The target was the bacterial molybdopterin synthase sulfur carrier subunit: MKIVIYHYGAFRKLGDRTDLDLPAPATIGEIRMSLIERWGESHQLLIEDSALANMTDILPDEFVIDDHCALSVLPPVCGG

The starting binder was an antibody Fv: VH: EVQLEESGGGLVTPGGSLRLSCAASGYTFSNISMSWVRQTPEKRLEWVAFISYRIGRTSYPDTVKGRFTISRDDAKNTLYLQMSSLQSEDTAMYYCTRDDYGGMGYWGRGTTLTVSS VL: QAVVTQESALTTSPGETVTLTCRSSTGAITDDNDANWVQEKPDHLFTGLIGATDNLLAGVPVRFSGSLIGGKAALTITGAQTEDEAIYFCALYYERLDVFGGGTKLTVL

Co-folded model of the target and the binder:
């Protein structure tokens, strides 16, 4: 399945989006690990503290994605 | 509907200790990072503590580091700020706020701490 | 450390477009600073408007927008309304430290 992750704020230094091609199903936690693998250890803390969201909600790491989707990755706020 | 309600503020002498609480409802508390922000009598806003939802990572500005401790109890949907060695400069209205799409979208009503010298 | 500076006061009229700015003592503001905009209304009512530079938060009217202009963070209200009279704070991120500006009092006459 194809997952598009739009970048916000501090993530924009990494471009405007990340495109992933992952086997279905995948959890948000697995998608987060794929981002860390793609962008490397120098961005690990930013990615670990970030929120992955759909159009309406921040999604917990156990949330399951089972089809093509678009997500947003948002940096932490207020000291994170 | 997201709601945040701070409590535990009061009058404390310098050197004293106090714990603030923030009761949260209307969202899955364990999925959201949270912070404490204070507004001084001069009306300036100052960030004072952060806790991440995923791994419980905390951070503090140097002004409170070592004196303030943020914590959360996900079973009670409650955020805490344990404050010690309080100084007159800590006098402020204290707010909890939660992460909302990379912003401080939701704030509580605040609770007042007065440190009388 | 970093000082974040905002206009102390601005005046606009209903229906006009007004832009509030936020400046950093360390140099040009970029997306790495994750600019945030927060509104304070009477009786300590705080509401977030913008996060991560330009991300409009849920439930915030679409007349509010965030941007970077000329090395500054900007909050633009397109078609200001009387209920937009408030104090507006920006906050900038600096390596695990958030710093708030002093706030801009917006008057809508």
């Amino acid at each position: 399945m194809k997952i598009v992750i739009y970048h916000y704020g501090a993530f924009r230094k990494l471009g405007d989006r990340t495109d992933l091609d992952l086997p279905a199903p995948a959890t948000i936690g697995e998608i987060r690990m794929s981002l860390i693998e793609r962008w490397g250890e120098s961005h690990q803390l930013l990615i670990e503290d970030s929120a992955l969201a759909n159009m309406t909600d921040i999604l917990p790491d156990e949330f399951v994605i089972d089809d093509h989707c678009a997500l947003s990755v948002l940096p932490p706020v207020c000291g994170g | 509907e997201v709601q945040l309600e701070e409590s535990g503020g009061g009058l404390v002498t310098p050197g004293g200790s106090l714990r603030l609480s923030c009761a949260a409802s209307g969202y899955t508390f364990s999925n959201i990072s949270m912070s404490w922000v204070r507004q001084t009598p001069e009306k300036r806003l100052e960030w004072v503590a952060f806790i991440s939802y995923r791994i419980g990572r905390t951070s503090y500005p140097d002004t409170v580091k070592g004196r303030f401790t943020i914590s959360r109890d996900d079973a009670k949907n409650t955020l805490y700020l344990q404050m010690s060695s309080l100084q007159s400069e800590d006098t402020a209205m204290y707010y909890c706020t939660r992460d909302d799409y990379g912003g401080m979208g939701y704030w509580g009503r605040g609770t007042t701490l007065t440190v009388s010298s | 450390q970093a000082v974040v500076t905002q206009e102390s006061a601005l005046t606009t009229s209903p229906g006009e477009t007004v832009t509030l700015t936020c400046r950093s003592s360390t140099g040009a503001i970029t997306d790495d600073n994750d600019a945030n905009w927060v509104q304070e209304k009477p009786d300590h009512l705080f509401t977030g408007l913008i996060g991560a530079t330009d991300n409009l938060l849920a439930g915030v009217p679409v007349r509010f927008s965030g941007s970077l202009i000329g090395g500054k963070a900007a909050l633009t209200i397109t078609g200001a309304q009387t209920e937009d009279e408030a104090i507006y704070f920006c906050a900038l991120y600096y390596e695990r430290l958030d710093v708030f500006g002093g706030g801009t009092k917006l008057t809508v006459l």

H: and L: mark the antibody's heavy and light chains, and unprefixed residues are the target's. Numbering is sequential along each chain.

The site centred on the target's C-terminal tail, P75 to G80, which lay between the two chains. CDR-H2 faced R32, E48, D49 and D61, while the light chain met the stretch from G9 to K13. All structures and outcomes here were computed and may not reflect real binding. Each candidate was built on, and compared with, the best design so far, called the incumbent.

## Candidate 1

H:S59D replaced a CDR-H2 serine that hydrogen-bonded to the backbone of G79. Predicted binding worsened sharply, and no reliable pose emerged. A carboxylate may have been a poor substitute for a small, neutral hydroxyl beside the tail.

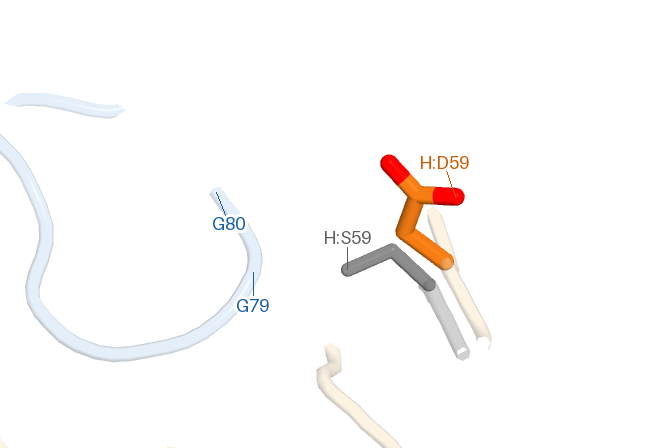
H:S59D near G79 and G80, with the old side chain gray, the new one orange and target residues blue. Only one of the repeated predictions is pictured each time, with dashes for its possible hydrogen bonds; the discussion ignores those that don't recur across predictions.

## Candidate 2

H:S52R lengthened a CDR-H2 residue that only grazed D49. The swap was expected to leave binding about as it was, and was not kept. The arginine bonded to the E48 backbone and lay against D49, but it approached the positive R32, and H:R57 lost its salt bridge to E48. Gains and costs probably cancelled.

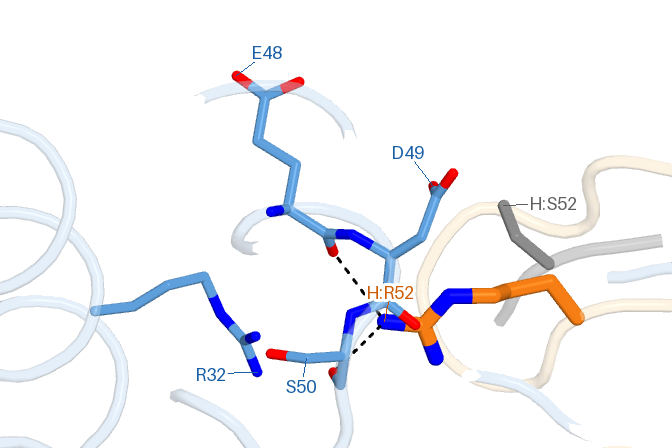
H:S52R with R32, E48 and D49.

## Candidate 3

H:D99L changed a CDR-H3 aspartate that rested against V77. The computed call on binding was favorable, making this the incumbent. Leucine touched both V77 and C78, and further contacts formed, including L:Y93 with P76, although H:R57 lost its bridge to E48. A nonpolar side chain likely suited this greasy stretch better than a charge.

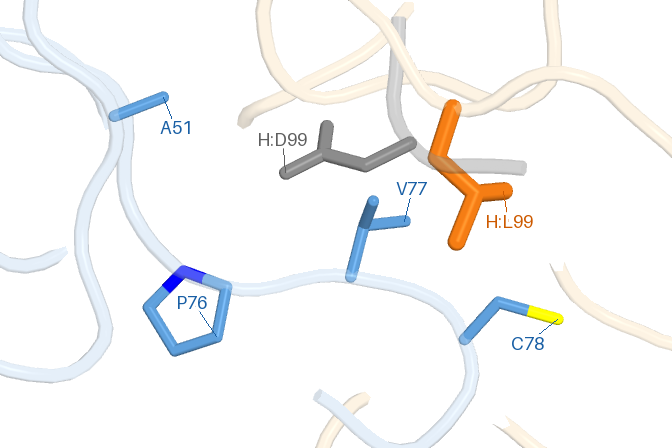
H:D99L with P76, V77 and C78.

## Candidate 4

H:G102S added a side chain where CDR-H3 brushed L74, P75 and V77. Modelled binding fell steeply, with no dependable pose. In this setting, the loop may have needed glycine's small size or flexibility.

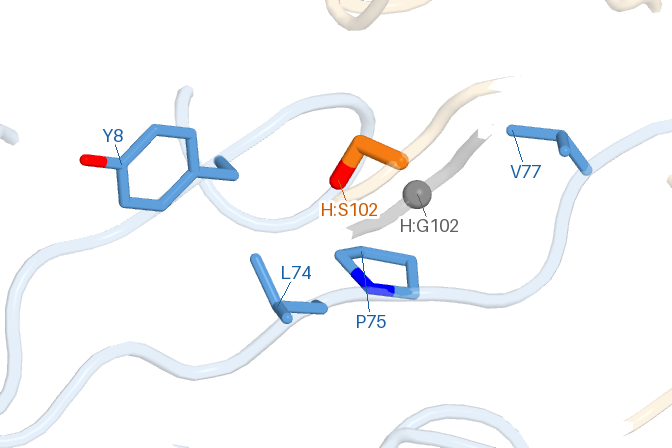
H:G102S with L74, P75 and V77.

## Candidate 5

L:D54Y/R96G replaced two salt-bridging residues: L:D54 in CDR-L2 paired with R12, and L:R96 in CDR-L3 with D49. The pair was expected to weaken binding greatly, and the complex became uncertain. Losing charge pairs was a plausible cause, but the blame could not be divided.

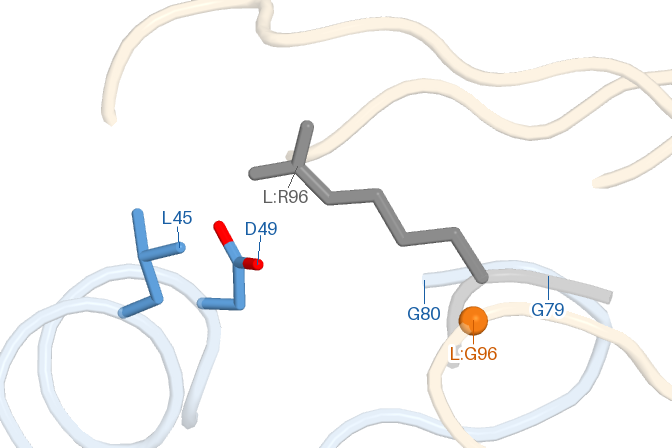
L:R96G with D49, G79 and G80.

## Candidate 6

H:R57L removed a CDR-H2 arginine that also paired with D49. The prediction for binding was strongly unfavorable, without a convincing pose. Leucine could not complement an acid, which suggested that this salt bridge mattered.

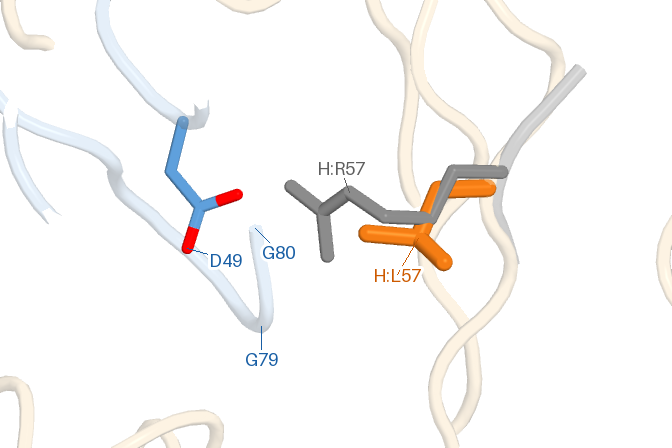
H:R57L laid onto the earlier pose, near D49, G79 and G80.

## Candidate 7

L:D34M altered a CDR-L1 aspartate that bonded to the A10 backbone and touched P75. Predicted binding improved, and the swap joined H:D99L in the incumbent. Methionine gave up the hydrogen bond but settled against G9, P75 and V77. L:Y93 also reached V77, while H:L99 and H:M104 lost touch with it. A flexible, nonpolar chain probably fitted this surface better.

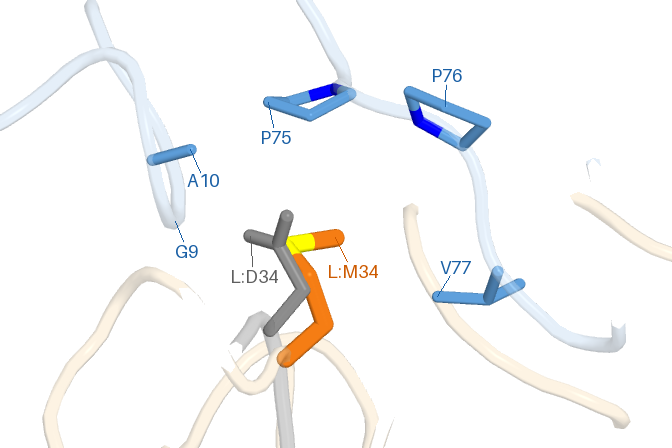
L:D34M with G9, A10, P75 and V77.

## Candidate 8

H:R54K/L:R96H changed two arginines. H:R54, in CDR-H2, paired with D61, bonded to the E48 backbone and lay against R32 despite their like charges; L:R96 paired with D49. The swaps were expected to weaken binding and were dropped. Lysine kept the D61 bridge but lost the backbone bond and the packing, while histidine traded the D49 bridge for a bond to the G80 backbone. Either change could have been responsible.

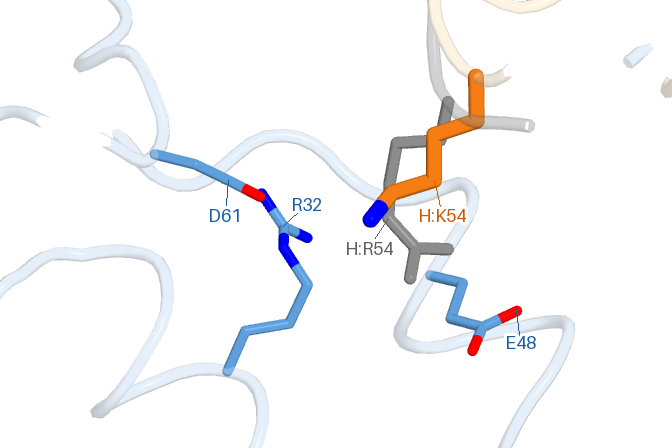
H:R54K with R32, E48 and D61, the old binder laid onto the new pose.

## Candidate 9

H:R54V put a short, branched residue in place of that same arginine between E48 and D61. The computed verdict on binding was very unfavorable, and no pose was trustworthy. Valine offered neither charge nor reach, whereas lysine had retained at least the D61 bridge.

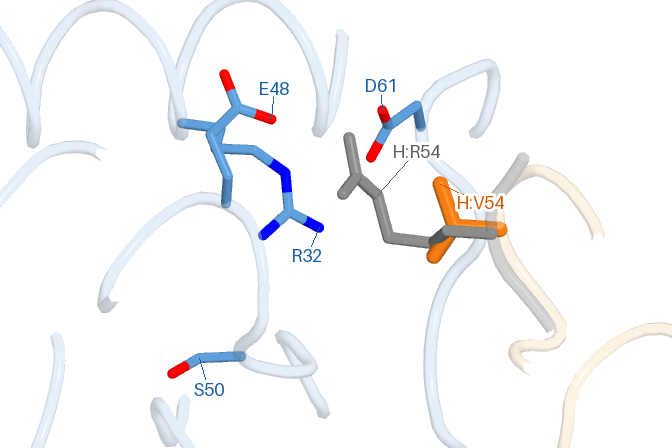
H:R54V laid onto the earlier pose, near R32, E48 and D61.

## Candidate 10

L:R96S changed the light chain's partner for D49, this time alone. Modelled binding worsened greatly, leaving no settled pose. All three replacements tried here gave up arginine's charge and reach, and this single swap gave the clearest hint that the bridge mattered.

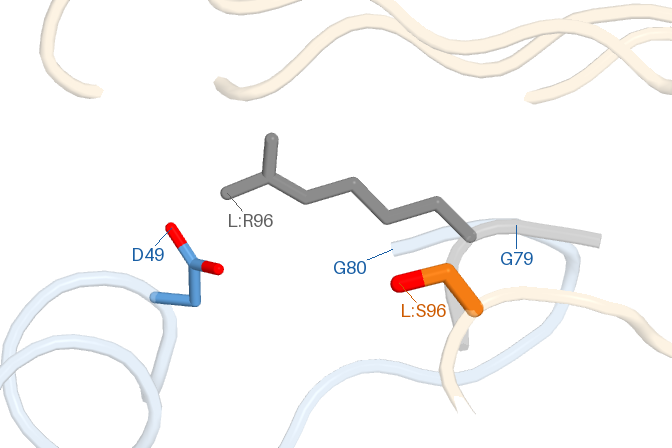
L:R96S with D49, G79 and G80.

## Candidate 11

H:I32P placed proline at a CDR-H1 position that lightly touched I58. It was expected to weaken binding severely. Proline made no lasting contact, H:N31 left P60, and even the distant bridge from L:D54 to R12 disappeared. A reshaped loop may have shifted the whole binder.

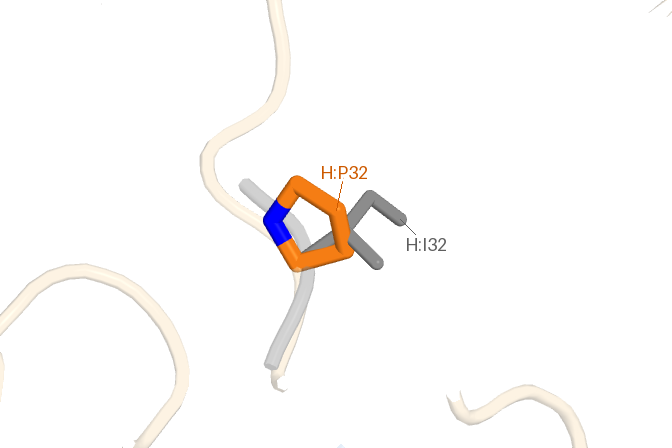
H:I32P, with the old binder laid onto the new pose and no target residue close enough to draw.

## Candidate 12

H:Y101H/G102S changed neighbours in CDR-H3. The tyrosine lay against A53 and L74 and bonded to the N54 backbone, while the glycine skimmed L74 and V77. The predicted effect on binding was favorable, and both swaps entered the incumbent. Histidine kept only the L74 contact, while serine bonded to the P75 backbone.

H:G102S had fared badly alone, before L:D34M was present. The smaller neighbour or the changed light chain may have accommodated it, so neither new swap could take sole credit.

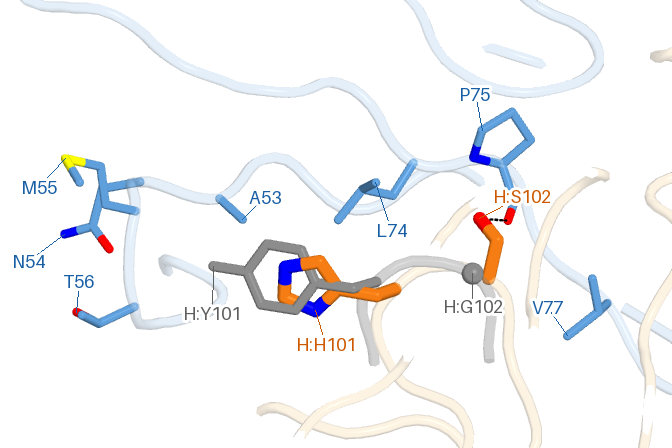
H:Y101H/G102S with A53, N54, L74, P75 and V77.

## Candidate 13

L:D98W replaced a CDR-L3 aspartate that touched C78 and bonded to the backbone of C78 and G79. Computed binding dropped sharply, with no credible pose. The bulky ring probably crowded the tail and could not reproduce those bonds.

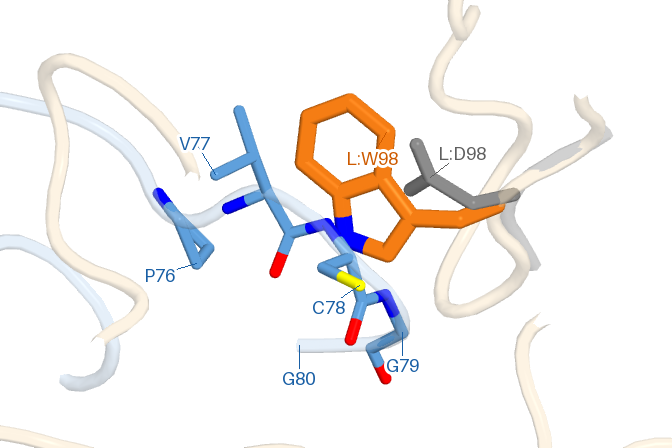
L:D98W laid onto the earlier pose, near V77, C78 and G79.

## Candidate 14

H:Y53W enlarged a CDR-H2 aromatic that sat against A51 and I58. The swap was expected to weaken binding markedly, and no firm pose was found. Tryptophan may have been too broad for the space.

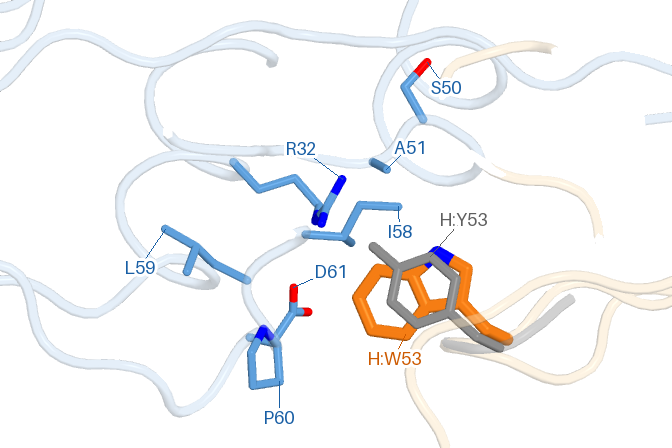
H:Y53W with A51, I58 and P60.

## Candidate 15

H:S59H/L:D54R changed the serine bonded to G79 and the aspartate paired with R12. The modelled call on binding was strongly unfavorable, with the pose unresolved. Histidine may have crowded the tail, and arginine would have faced a like charge at R12, but their effects could not be separated.

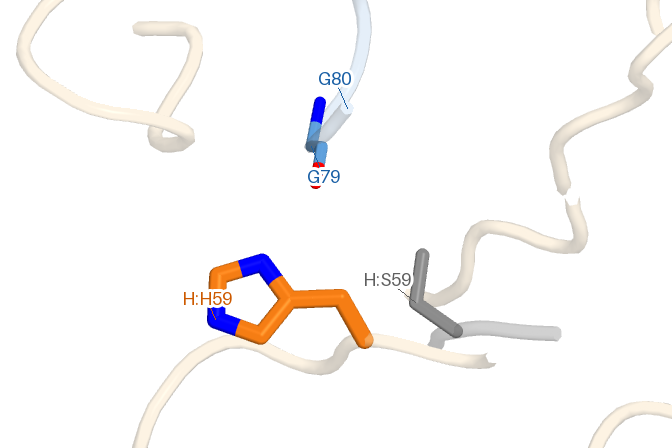
H:S59H with G79 and G80.

## Candidate 16

H:I55L exchanged a CDR-H2 residue that had no persistent target contact. Predicted binding improved, and this became the incumbent. Leucine made no persistent contact either, so the contacts did not explain the gain.

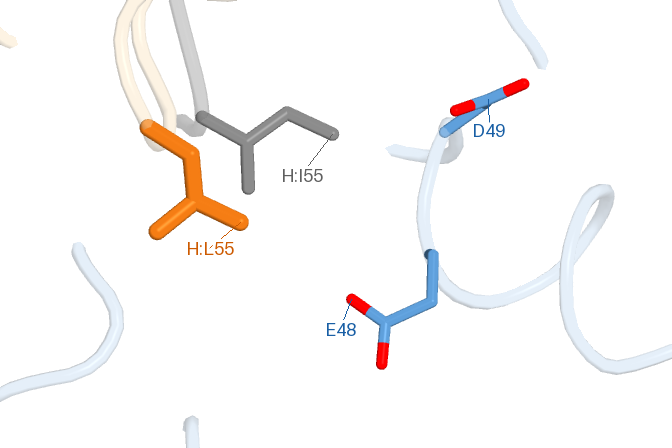
H:I55L with E48 and D49.

## The resulting design

The best design carried H:I55L/D99L/Y101H/G102S and L:D34M. It was predicted to bind far better than the start, with a confidently modelled interface.

Its sequences were: VH: EVQLEESGGGLVTPGGSLRLSCAASGYTFSNISMSWVRQTPEKRLEWVAFISYRLGRTSYPDTVKGRFTISRDDAKNTLYLQMSSLQSEDTAMYYCTRLDHSGMGYWGRGTTLTVSS VL: QAVVTQESALTTSPGETVTLTCRSSTGAITDDNMANWVQEKPDHLFTGLIGATDNLLAGVPVRFSGSLIGGKAALTITGAQTEDEAIYFCALYYERLDVFGGGTKLTVL

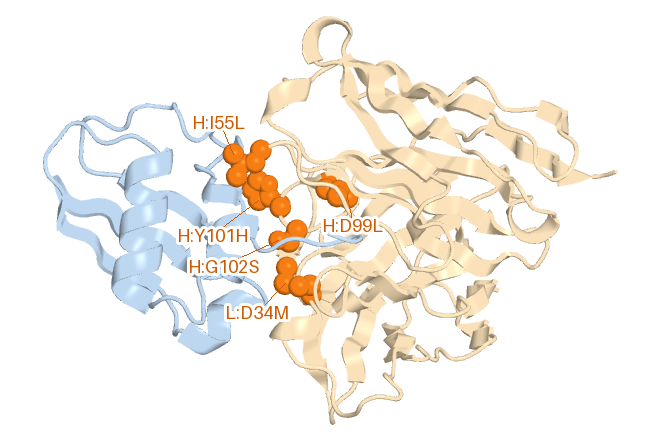
The final complex, with the target pale blue, the binder pale orange and changed side chains as orange spheres.

## What the target wanted

The predictions favored a close grip on the tail, with nonpolar side chains at H:99 and L:34 against P75, V77 and C78. Backbone hydrogen bonds came from H:S35, H:W47, H:S59, L:Y93 and L:D98, of which only H:S59 and L:D98 were varied. Serine at H:102 added another, but was favored only in a design that also held H:H101 and L:M34.

Around the tail, they favored arginine at H:54 for D61 and at H:57 and L:96 for D49, with tyrosine at H:53 against A51 and I58. Aspartates at L:31, L:32 and L:54 met R12 and K13, though none was tested alone.

The predictions argued against removing those arginines, placing acid or bulk at H:59, using tryptophan at H:53 or L:98, and putting proline at H:32.